The target was the RNA polymerase sigma-70 region 2 domain-containing protein from Eubacterium sp. An11.

Target sequence (residues cited without a prefix): MSLYMKGFITILQMGRKTMKDVQIIELFWQRDETALTEVENKYANYCFAIVWKILMNREDSEECVNNTWLAAWSTIPPKRPSILSNFLGRITRKFAISNLRKNTRTKGRICI

Starting antibody Fv (heavy chain H: and light chain L:, each numbered sequentially): VH: QVQLQQSGPELVRPGASVKMSCKASGYTFTDYPMHWVKQRPGQALEWIGMINPDDGQTTLNQKFRGKATLNVDKSSNTAYMQLSSLTSEDSAVYYCARGVTILKYWGQGTTLTVSS VL: DIQMTQSPASLSASVGETVTITCRASENIGKKLTWYQQKQGKSPQLLVYNADNLAEGVPSRFSGSGSGTQFSLKINSLQPEDFGGYFCQHYSSSPSTFGGGTKLEVK

All structures and effects on binding were computed, not measured.

## Trial 1

The H:Asp31Leu/H:Tyr32Phe mutations severely compromised predicted affinity. In the starting design, H:Asp31 of CDR-H1 formed a salt bridge with Lys20, lay against Val22 and hydrogen-bonded through its backbone to Gln23, while H:Tyr32 rested on Glu26. The variant could not be placed reliably. Leucine cannot pair with a lysine's charge, which may explain the loss.

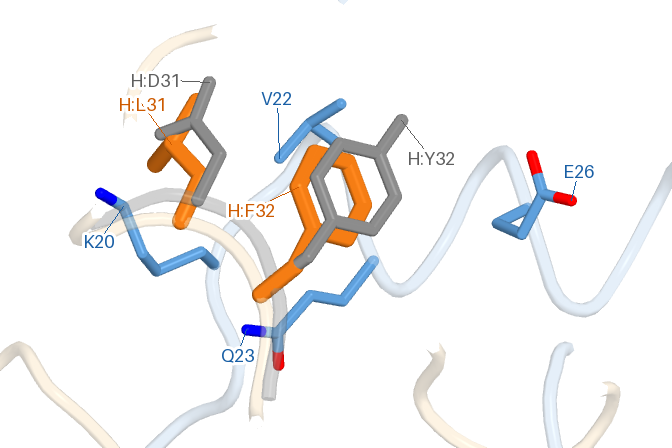
H:Asp31Leu/H:Tyr32Phe overlaid on the parent's pose near Lys20, Val22, Gln23 and Glu26, with old side chains gray, new ones orange and target residues blue. Each close-up shows one of several predicted models, with close polar atoms joined by dashes; the description keeps to bonds found in a majority of the models.

## Trial 2

As for H:Tyr32Phe/L:Tyr49Phe, this variant was predicted to bind better, and it became the parent. Each ring lost its hydroxyl. H:Phe32 kept Glu26 and also settled against Val22 and Gln23, while L:Phe49, in the framework, stayed on Gln30. H:Asn52 lost its hydrogen bond to Arg16. A fully nonpolar ring plausibly suited the exposed carbons of this helix, and the result pointed to H:Asp31Leu as the problem in trial 1.

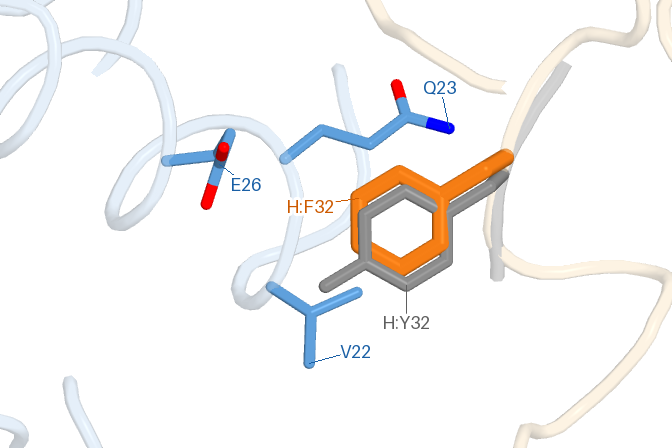
H:Tyr32Phe beside Val22, Gln23 and Glu26.

## Trial 3

For H:Thr101Val/L:Phe49Tyr, the computed effect on binding was unfavorable. Valine is nearly threonine's shape and preserved the CDR-H3 packing on Phe8 and Ile9, but it could not make the hydrogen bond to Gln30. The restored L:Tyr49 still touched Gln30 and gained a hydrogen bond to the Trp29 backbone, apparently too little to compensate.

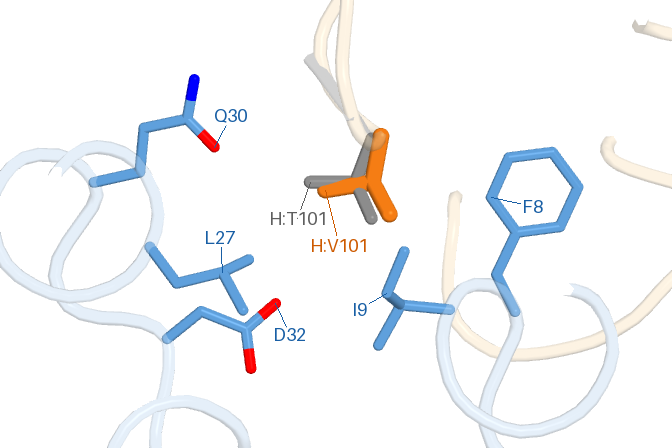
H:Thr101Val among Phe8, Ile9, Leu27, Gln30 and Asp32.

## Trial 4

Consider H:Ile102Thr/L:Phe49Tyr. Relative to the parent, predicted affinity was sharply lowered. H:Thr102 replaced isoleucine's packing on Gln30 with a hydrogen bond, L:Tyr49 remained against Gln30, and L:Asn50 bonded to the Arg31 backbone. However, H:Thr101 lost touch with Phe8. The new polar contacts may have been a poor exchange for nonpolar packing, since exposed hydrogen bonds compete with water.

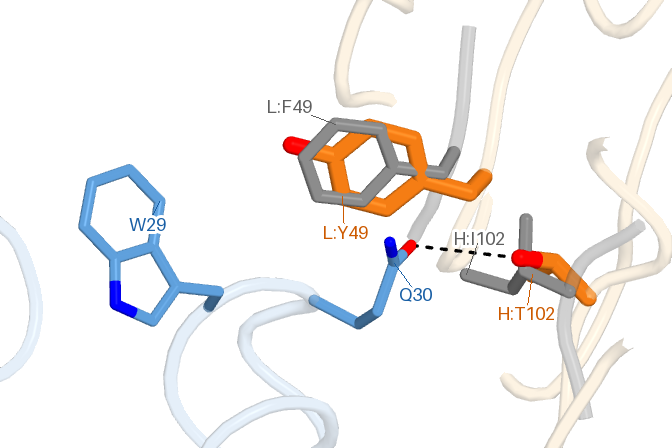
L:Phe49Tyr and H:Ile102Thr near Trp29 and Gln30.

## Trial 5

With H:Asp31Tyr/H:Phe32Met/H:Asp54Tyr, modelled binding suffered badly, and no dependable pose emerged. In the parent, both aspartates paired with Lys20, and H:Phe32 covered Val22, Gln23 and Glu26. Removing both charges and trading the ring for a flexible chain probably dismantled this side of the interface.

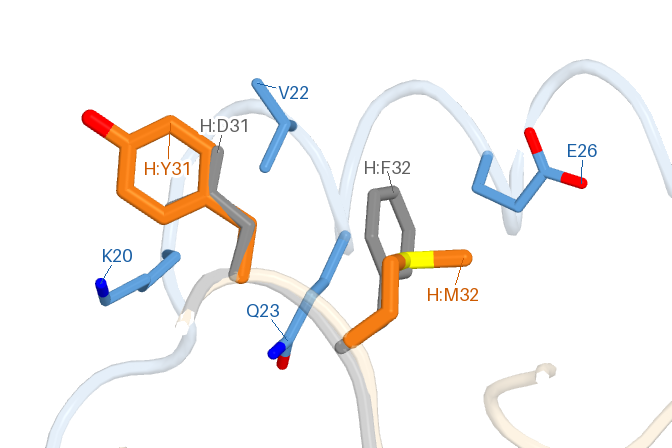
H:Asp31Tyr/H:Phe32Met superposed on the parent's pose by Lys20, Val22, Gln23 and Glu26.

## Trial 6

When H:Asn52Arg/L:Ser93Gln/L:Ser94Val was computed against the parent, the outcome was positive for binding, and all three mutations were carried forward. H:Asn52, in CDR-H2, had no lasting contact, whereas arginine reached the backbone of Leu12 and Met14 with hydrogen bonds and lay against Leu12 and Arg16. That put like charges close together, perhaps offset by a new salt bridge from H:Asp54 to Arg16. H:Pro33 also came onto Leu12.

In CDR-L3, L:Gln93 leaned on Lys6, which serine had only grazed. L:Val94 retained the backbone hydrogen bond to Lys6 and added nonpolar contact with Phe8 and Ile11. Either loop could have supplied the gain.

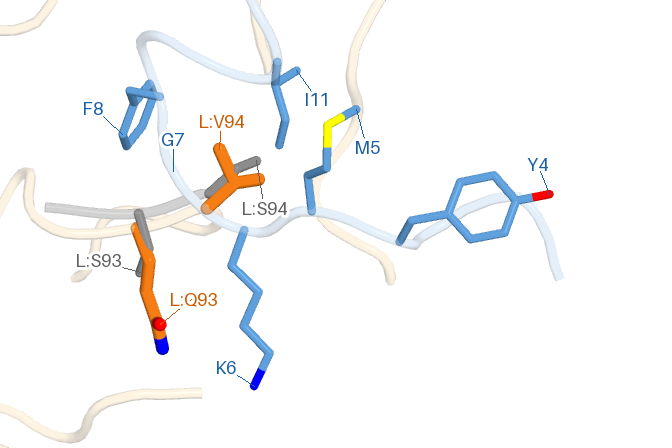
L:Ser93Gln/L:Ser94Val alongside Tyr4, Met5, Lys6, Gly7, Phe8 and Ile11.

## Trial 7

The H:His35Leu/L:Phe49Tyr mutations were predicted to weaken binding greatly, leaving no credible pose. H:His35 had only brushed Phe8, and tyrosine at L:49 had been compatible with docking before, so the contacts did not explain a loss this large. The histidine may have supported the neighboring loops.

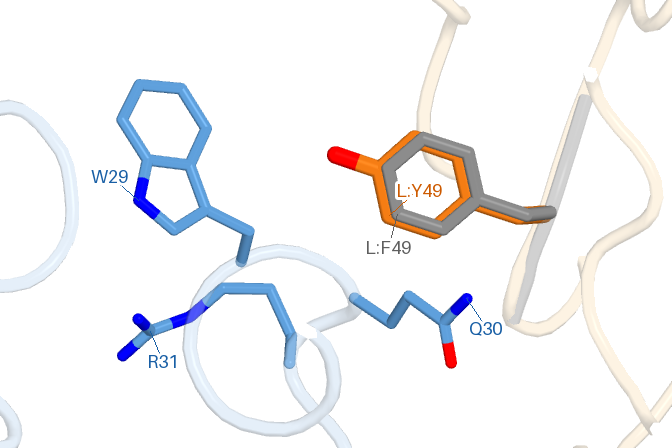
L:Phe49Tyr overlaid on the parent's pose near Trp29, Gln30 and Arg31.

## Trial 8

In the case of H:Arg52Asn/L:Phe49Tyr/L:Gln93Ser, the variant was expected to bind far worse. These reversions removed the arginine's hold on Leu12, Met14 and Arg16 and left L:Ser93 scarcely reaching Lys6. L:Tyr49 again bonded to the Trp29 backbone. Because L:Val94 remained, it evidently could not sustain the earlier gain in this background. The arginine, with its extensive contacts, seemed the likeliest loss.

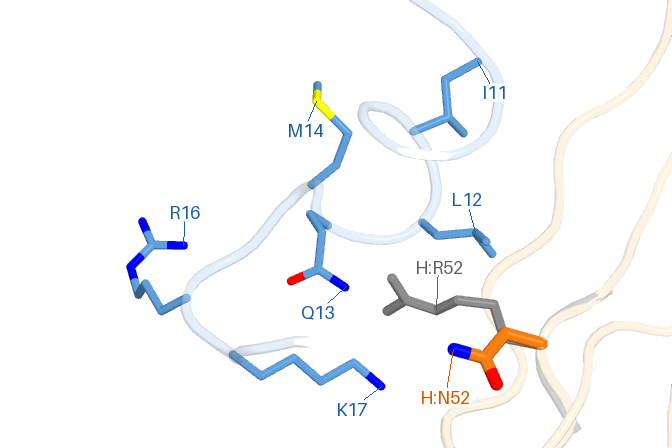
H:Arg52Asn facing Ile11, Leu12, Gln13, Met14, Arg16 and Lys17.

## Trial 9

For H:Asp54Ser/L:Asn50Ala/L:Ser92Asp, the predicted effect was strongly unfavorable, and the complex could not be modelled with confidence. L:Asn50 had merely skimmed Gln30 and Arg31, and L:Ser92 had done the same at Gly7 and Phe8. H:Asp54, however, had bridged Arg16 and Lys20, so losing its charge was the most obvious explanation.

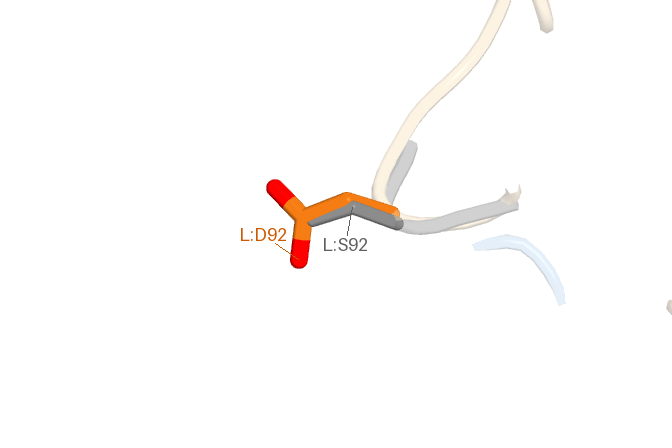
L:Ser92Asp superposed on the parent's pose, with no target residue near enough to draw.

## Trial 10

Take H:Phe32His/H:Gly99Val. Computed affinity fell far below the parent's, with no trustworthy pose. Histidine offered a smaller, more polar ring to Val22, Gln23 and Glu26. H:Gly99 had no persistent target contact, but a branched side chain there could have crowded or reshaped CDR-H3.

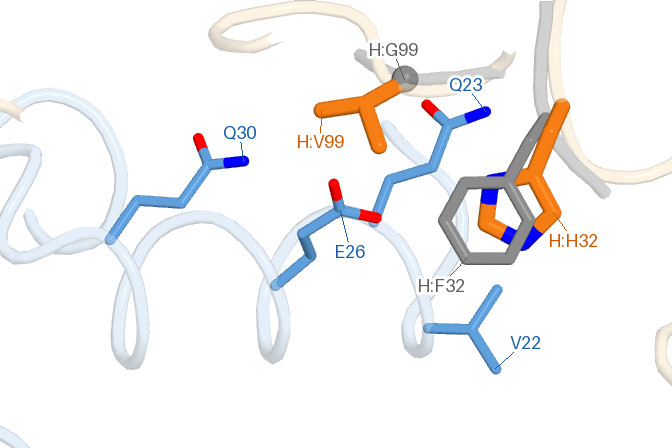
H:Phe32His/H:Gly99Val overlaid on the parent's pose near Val22, Gln23, Glu26 and Gln30.

## Trial 11

With H:Phe32Pro/L:Tyr91Trp, predicted binding suffered heavily, and the pose became uncertain. Proline removed the aromatic face from the helix and would have constrained the CDR-H1 backbone. L:Tyr91 had been only marginally in touch with Phe8, and a larger ring may not have fitted there.

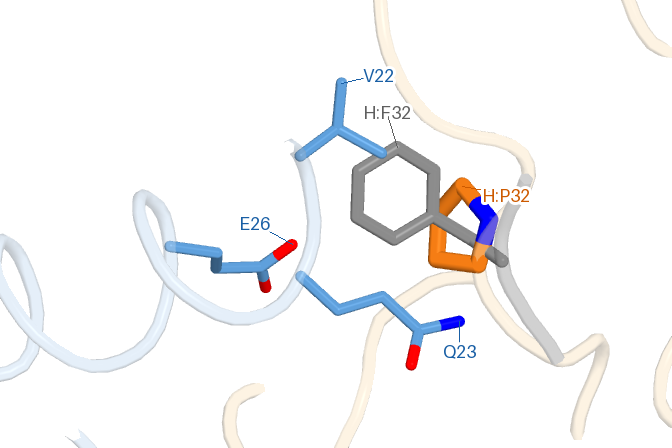
H:Phe32Pro placed on the parent's pose beside Val22, Gln23 and Glu26.

## Trial 12

Computing H:Met50Val/H:Val100Asn against the parent gave a strongly negative outcome for binding. H:Met50 had reached Phe8 and Ile11, but the shorter valine met Leu12 instead. H:Asn100 exchanged packing on Gln23 and Glu26 for a hydrogen bond to Gln23, and H:Thr101 lost its bond to Gln30. As in trial 4, a polar replacement in CDR-H3 coincided with disruption at H:Thr101, suggesting that its neighbors were better left nonpolar.

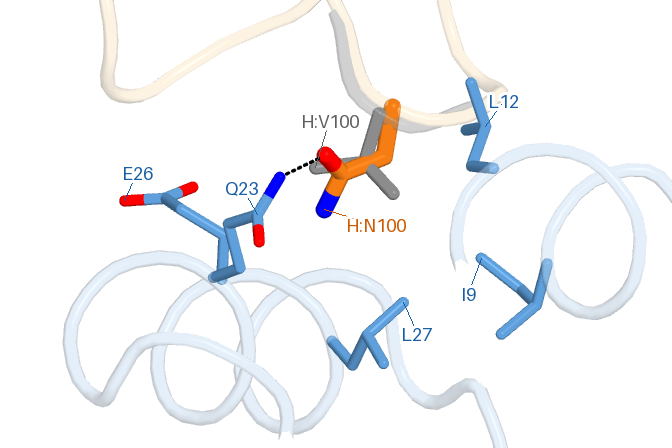
H:Val100Asn among Ile9, Leu12, Gln23, Glu26 and Leu27.

## Trial 13

The H:His35Val/H:Arg52Gln mutations deeply compromised predicted affinity, and no reliable pose was found. Glutamine lacks the reach and the guanidinium with which arginine had engaged the Leu12 and Met14 backbone. Yet earlier designs had docked with asparagine there, so suspicion also fell on replacing H:His35, despite its faint contact with Phe8.

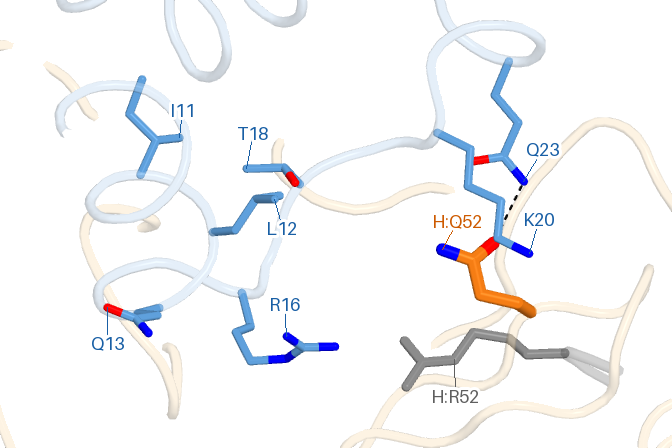
H:Arg52Gln near Ile11, Leu12, Gln13, Arg16, Thr18, Lys20 and Gln23.

## Trial 14

As for H:Phe32Ser/L:Tyr91Trp/L:Ser92Val, the variant was predicted to bind much worse and could not be positioned convincingly. Serine was presumably too small to cover Val22, Gln23 and Glu26. The light-chain mutations added bulk at the fringe of the Phe8 site and may have contributed.

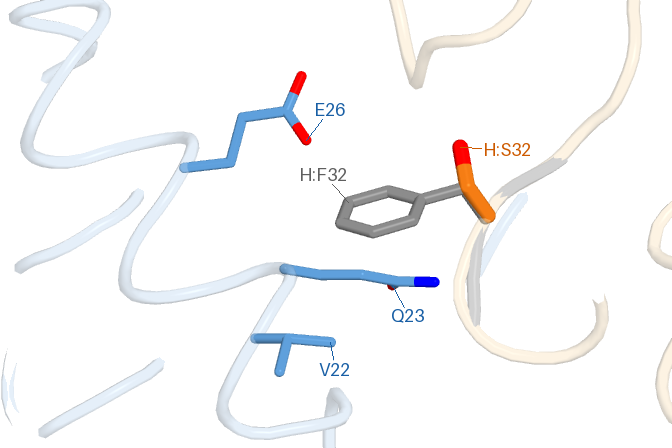
H:Phe32Ser superposed on the parent's pose by Val22, Gln23 and Glu26.

## Trial 15

For H:Asp54Glu/L:Tyr91Leu, the modelled effect on binding was unfavorable. The antibody adopted a different pose, in which L:Leu91 lay on Tyr4 and H:Glu54 had no stable partner. Keeping the negative charge had not preserved the salt bridges to Arg16 and Lys20, though either mutation could have driven the shift.

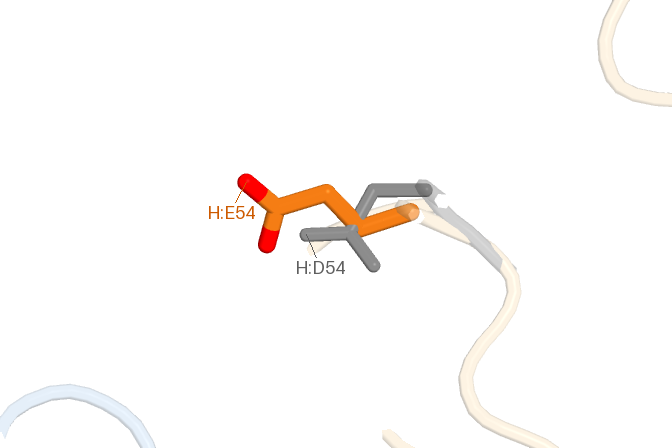
H:Asp54Glu with the parent laid onto the new pose and no target residue near enough to draw.

## Trial 16

Consider H:Val100Leu/L:Lys32Tyr. Predicted affinity was raised, and this variant became the parent. Leucine kept valine's contacts with Gln23 and Glu26 and extended to Ile9, Leu12 and Leu27, apparently filling a hydrophobic patch between the helices. In CDR-L1, L:Tyr32 replaced a salt bridge to the target's Asp32 with a hydrogen bond and packing on the same residue. Leucine offered the clearer rationale, but the two were not tested separately.

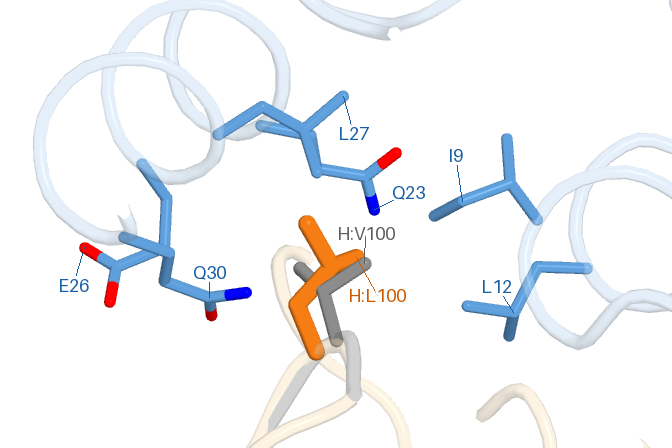
H:Val100Leu surrounded by Ile9, Leu12, Gln23, Glu26, Leu27 and Gln30.

## Trial 17

With H:Ile102Val/L:Ser92Gln, predicted binding was essentially unaffected, and the parent was retained. H:Val102 still rested on Gln30, while L:Gln92 remained as peripheral to Gly7 and Phe8 as serine had been. Set beside the similarly sized threonine of trial 4, this suggested that nonpolar character mattered more than length at H:102.

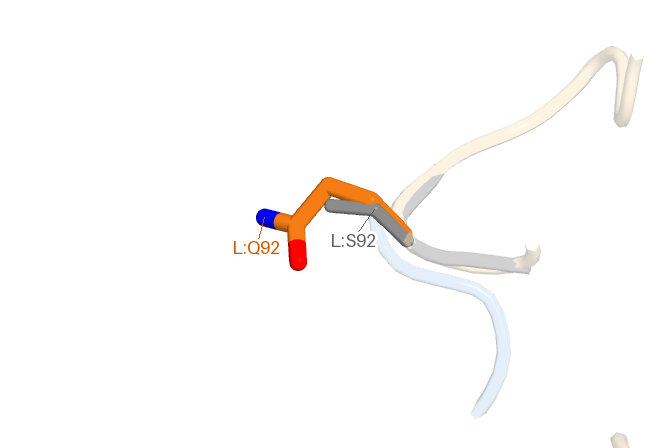
L:Ser92Gln, with no target residue close enough to show.

## Trial 18

When H:Thr30Asn/H:Thr59Val/L:Asn50Tyr was computed against the parent, the outcome was negative for binding. H:Asn30 kept the backbone hydrogen bond to Lys20, and H:Val59 stayed on Ile11. L:Tyr50 packed against Arg31 and Asp32, and L:Asn53 also reached Arg31. These preserved and added contacts did not account for the decline.

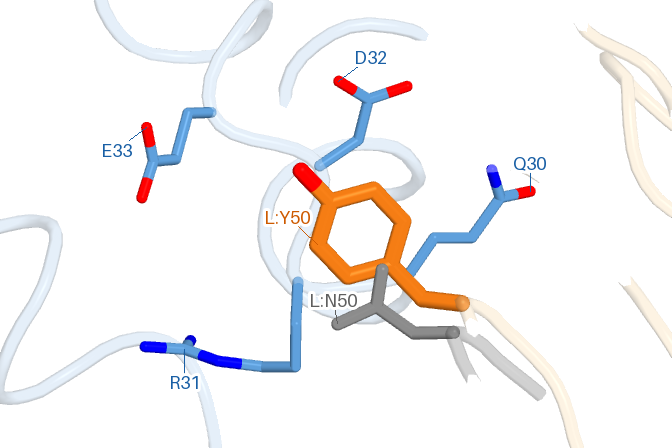
L:Asn50Tyr beside Gln30, Arg31, Asp32 and Glu33.

## What the predictions favor

The best design came from trial 16 and carried H:Tyr32Phe/H:Asn52Arg/H:Val100Leu/L:Lys32Tyr/L:Tyr49Phe/L:Ser93Gln/L:Ser94Val. It was predicted to bind far better than the start, with a confidently modelled interface.

Final sequence: VH: QVQLQQSGPELVRPGASVKMSCKASGYTFTDFPMHWVKQRPGQALEWIGMIRPDDGQTTLNQKFRGKATLNVDKSSNTAYMQLSSLTSEDSAVYYCARGLTILKYWGQGTTLTVSS VL: DIQMTQSPASLSASVGETVTITCRASENIGKYLTWYQQKQGKSPQLLVFNADNLAEGVPSRFSGSGSGTQFSLKINSLQPEDFGGYFCQHYSQVPSTFGGGTKLEVK

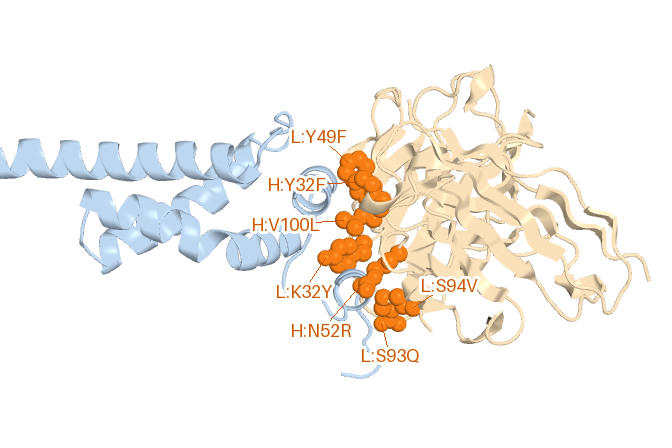
The final complex, with the target pale blue, the binder pale orange and side chains that differ from the start as orange spheres.

Because mutations always came in groups, preferences at single positions remain inferences. The predictions favor nonpolar coverage of Phe8, Ile9, Ile11, Leu12 and Leu27, supplied by H:Leu100, H:Met50 and L:Val94 with support from H:Trp47 and H:Pro33. On the other helix, they favor phenylalanine at H:32 against Val22 and Glu26, and at L:49 against Gln30. Gln30 also suits a hydrogen bond from H:Thr101 and an aliphatic neighbor at H:102.

Around this core, the predictions favor aspartates at H:31, H:54 and H:55 facing Lys20 and Arg16, arginine at H:52 reaching the Leu12 and Met14 backbone, and tyrosine at L:32 on the target's Asp32. They argue against removing those acidic groups, putting small or polar residues at H:32, or trading CDR-H3 packing for hydrogen bonds. H:His35, H:Gly99 and L:Tyr91 also seem best left alone: they had little contact with the target, yet every variant that altered them was predicted to bind worse.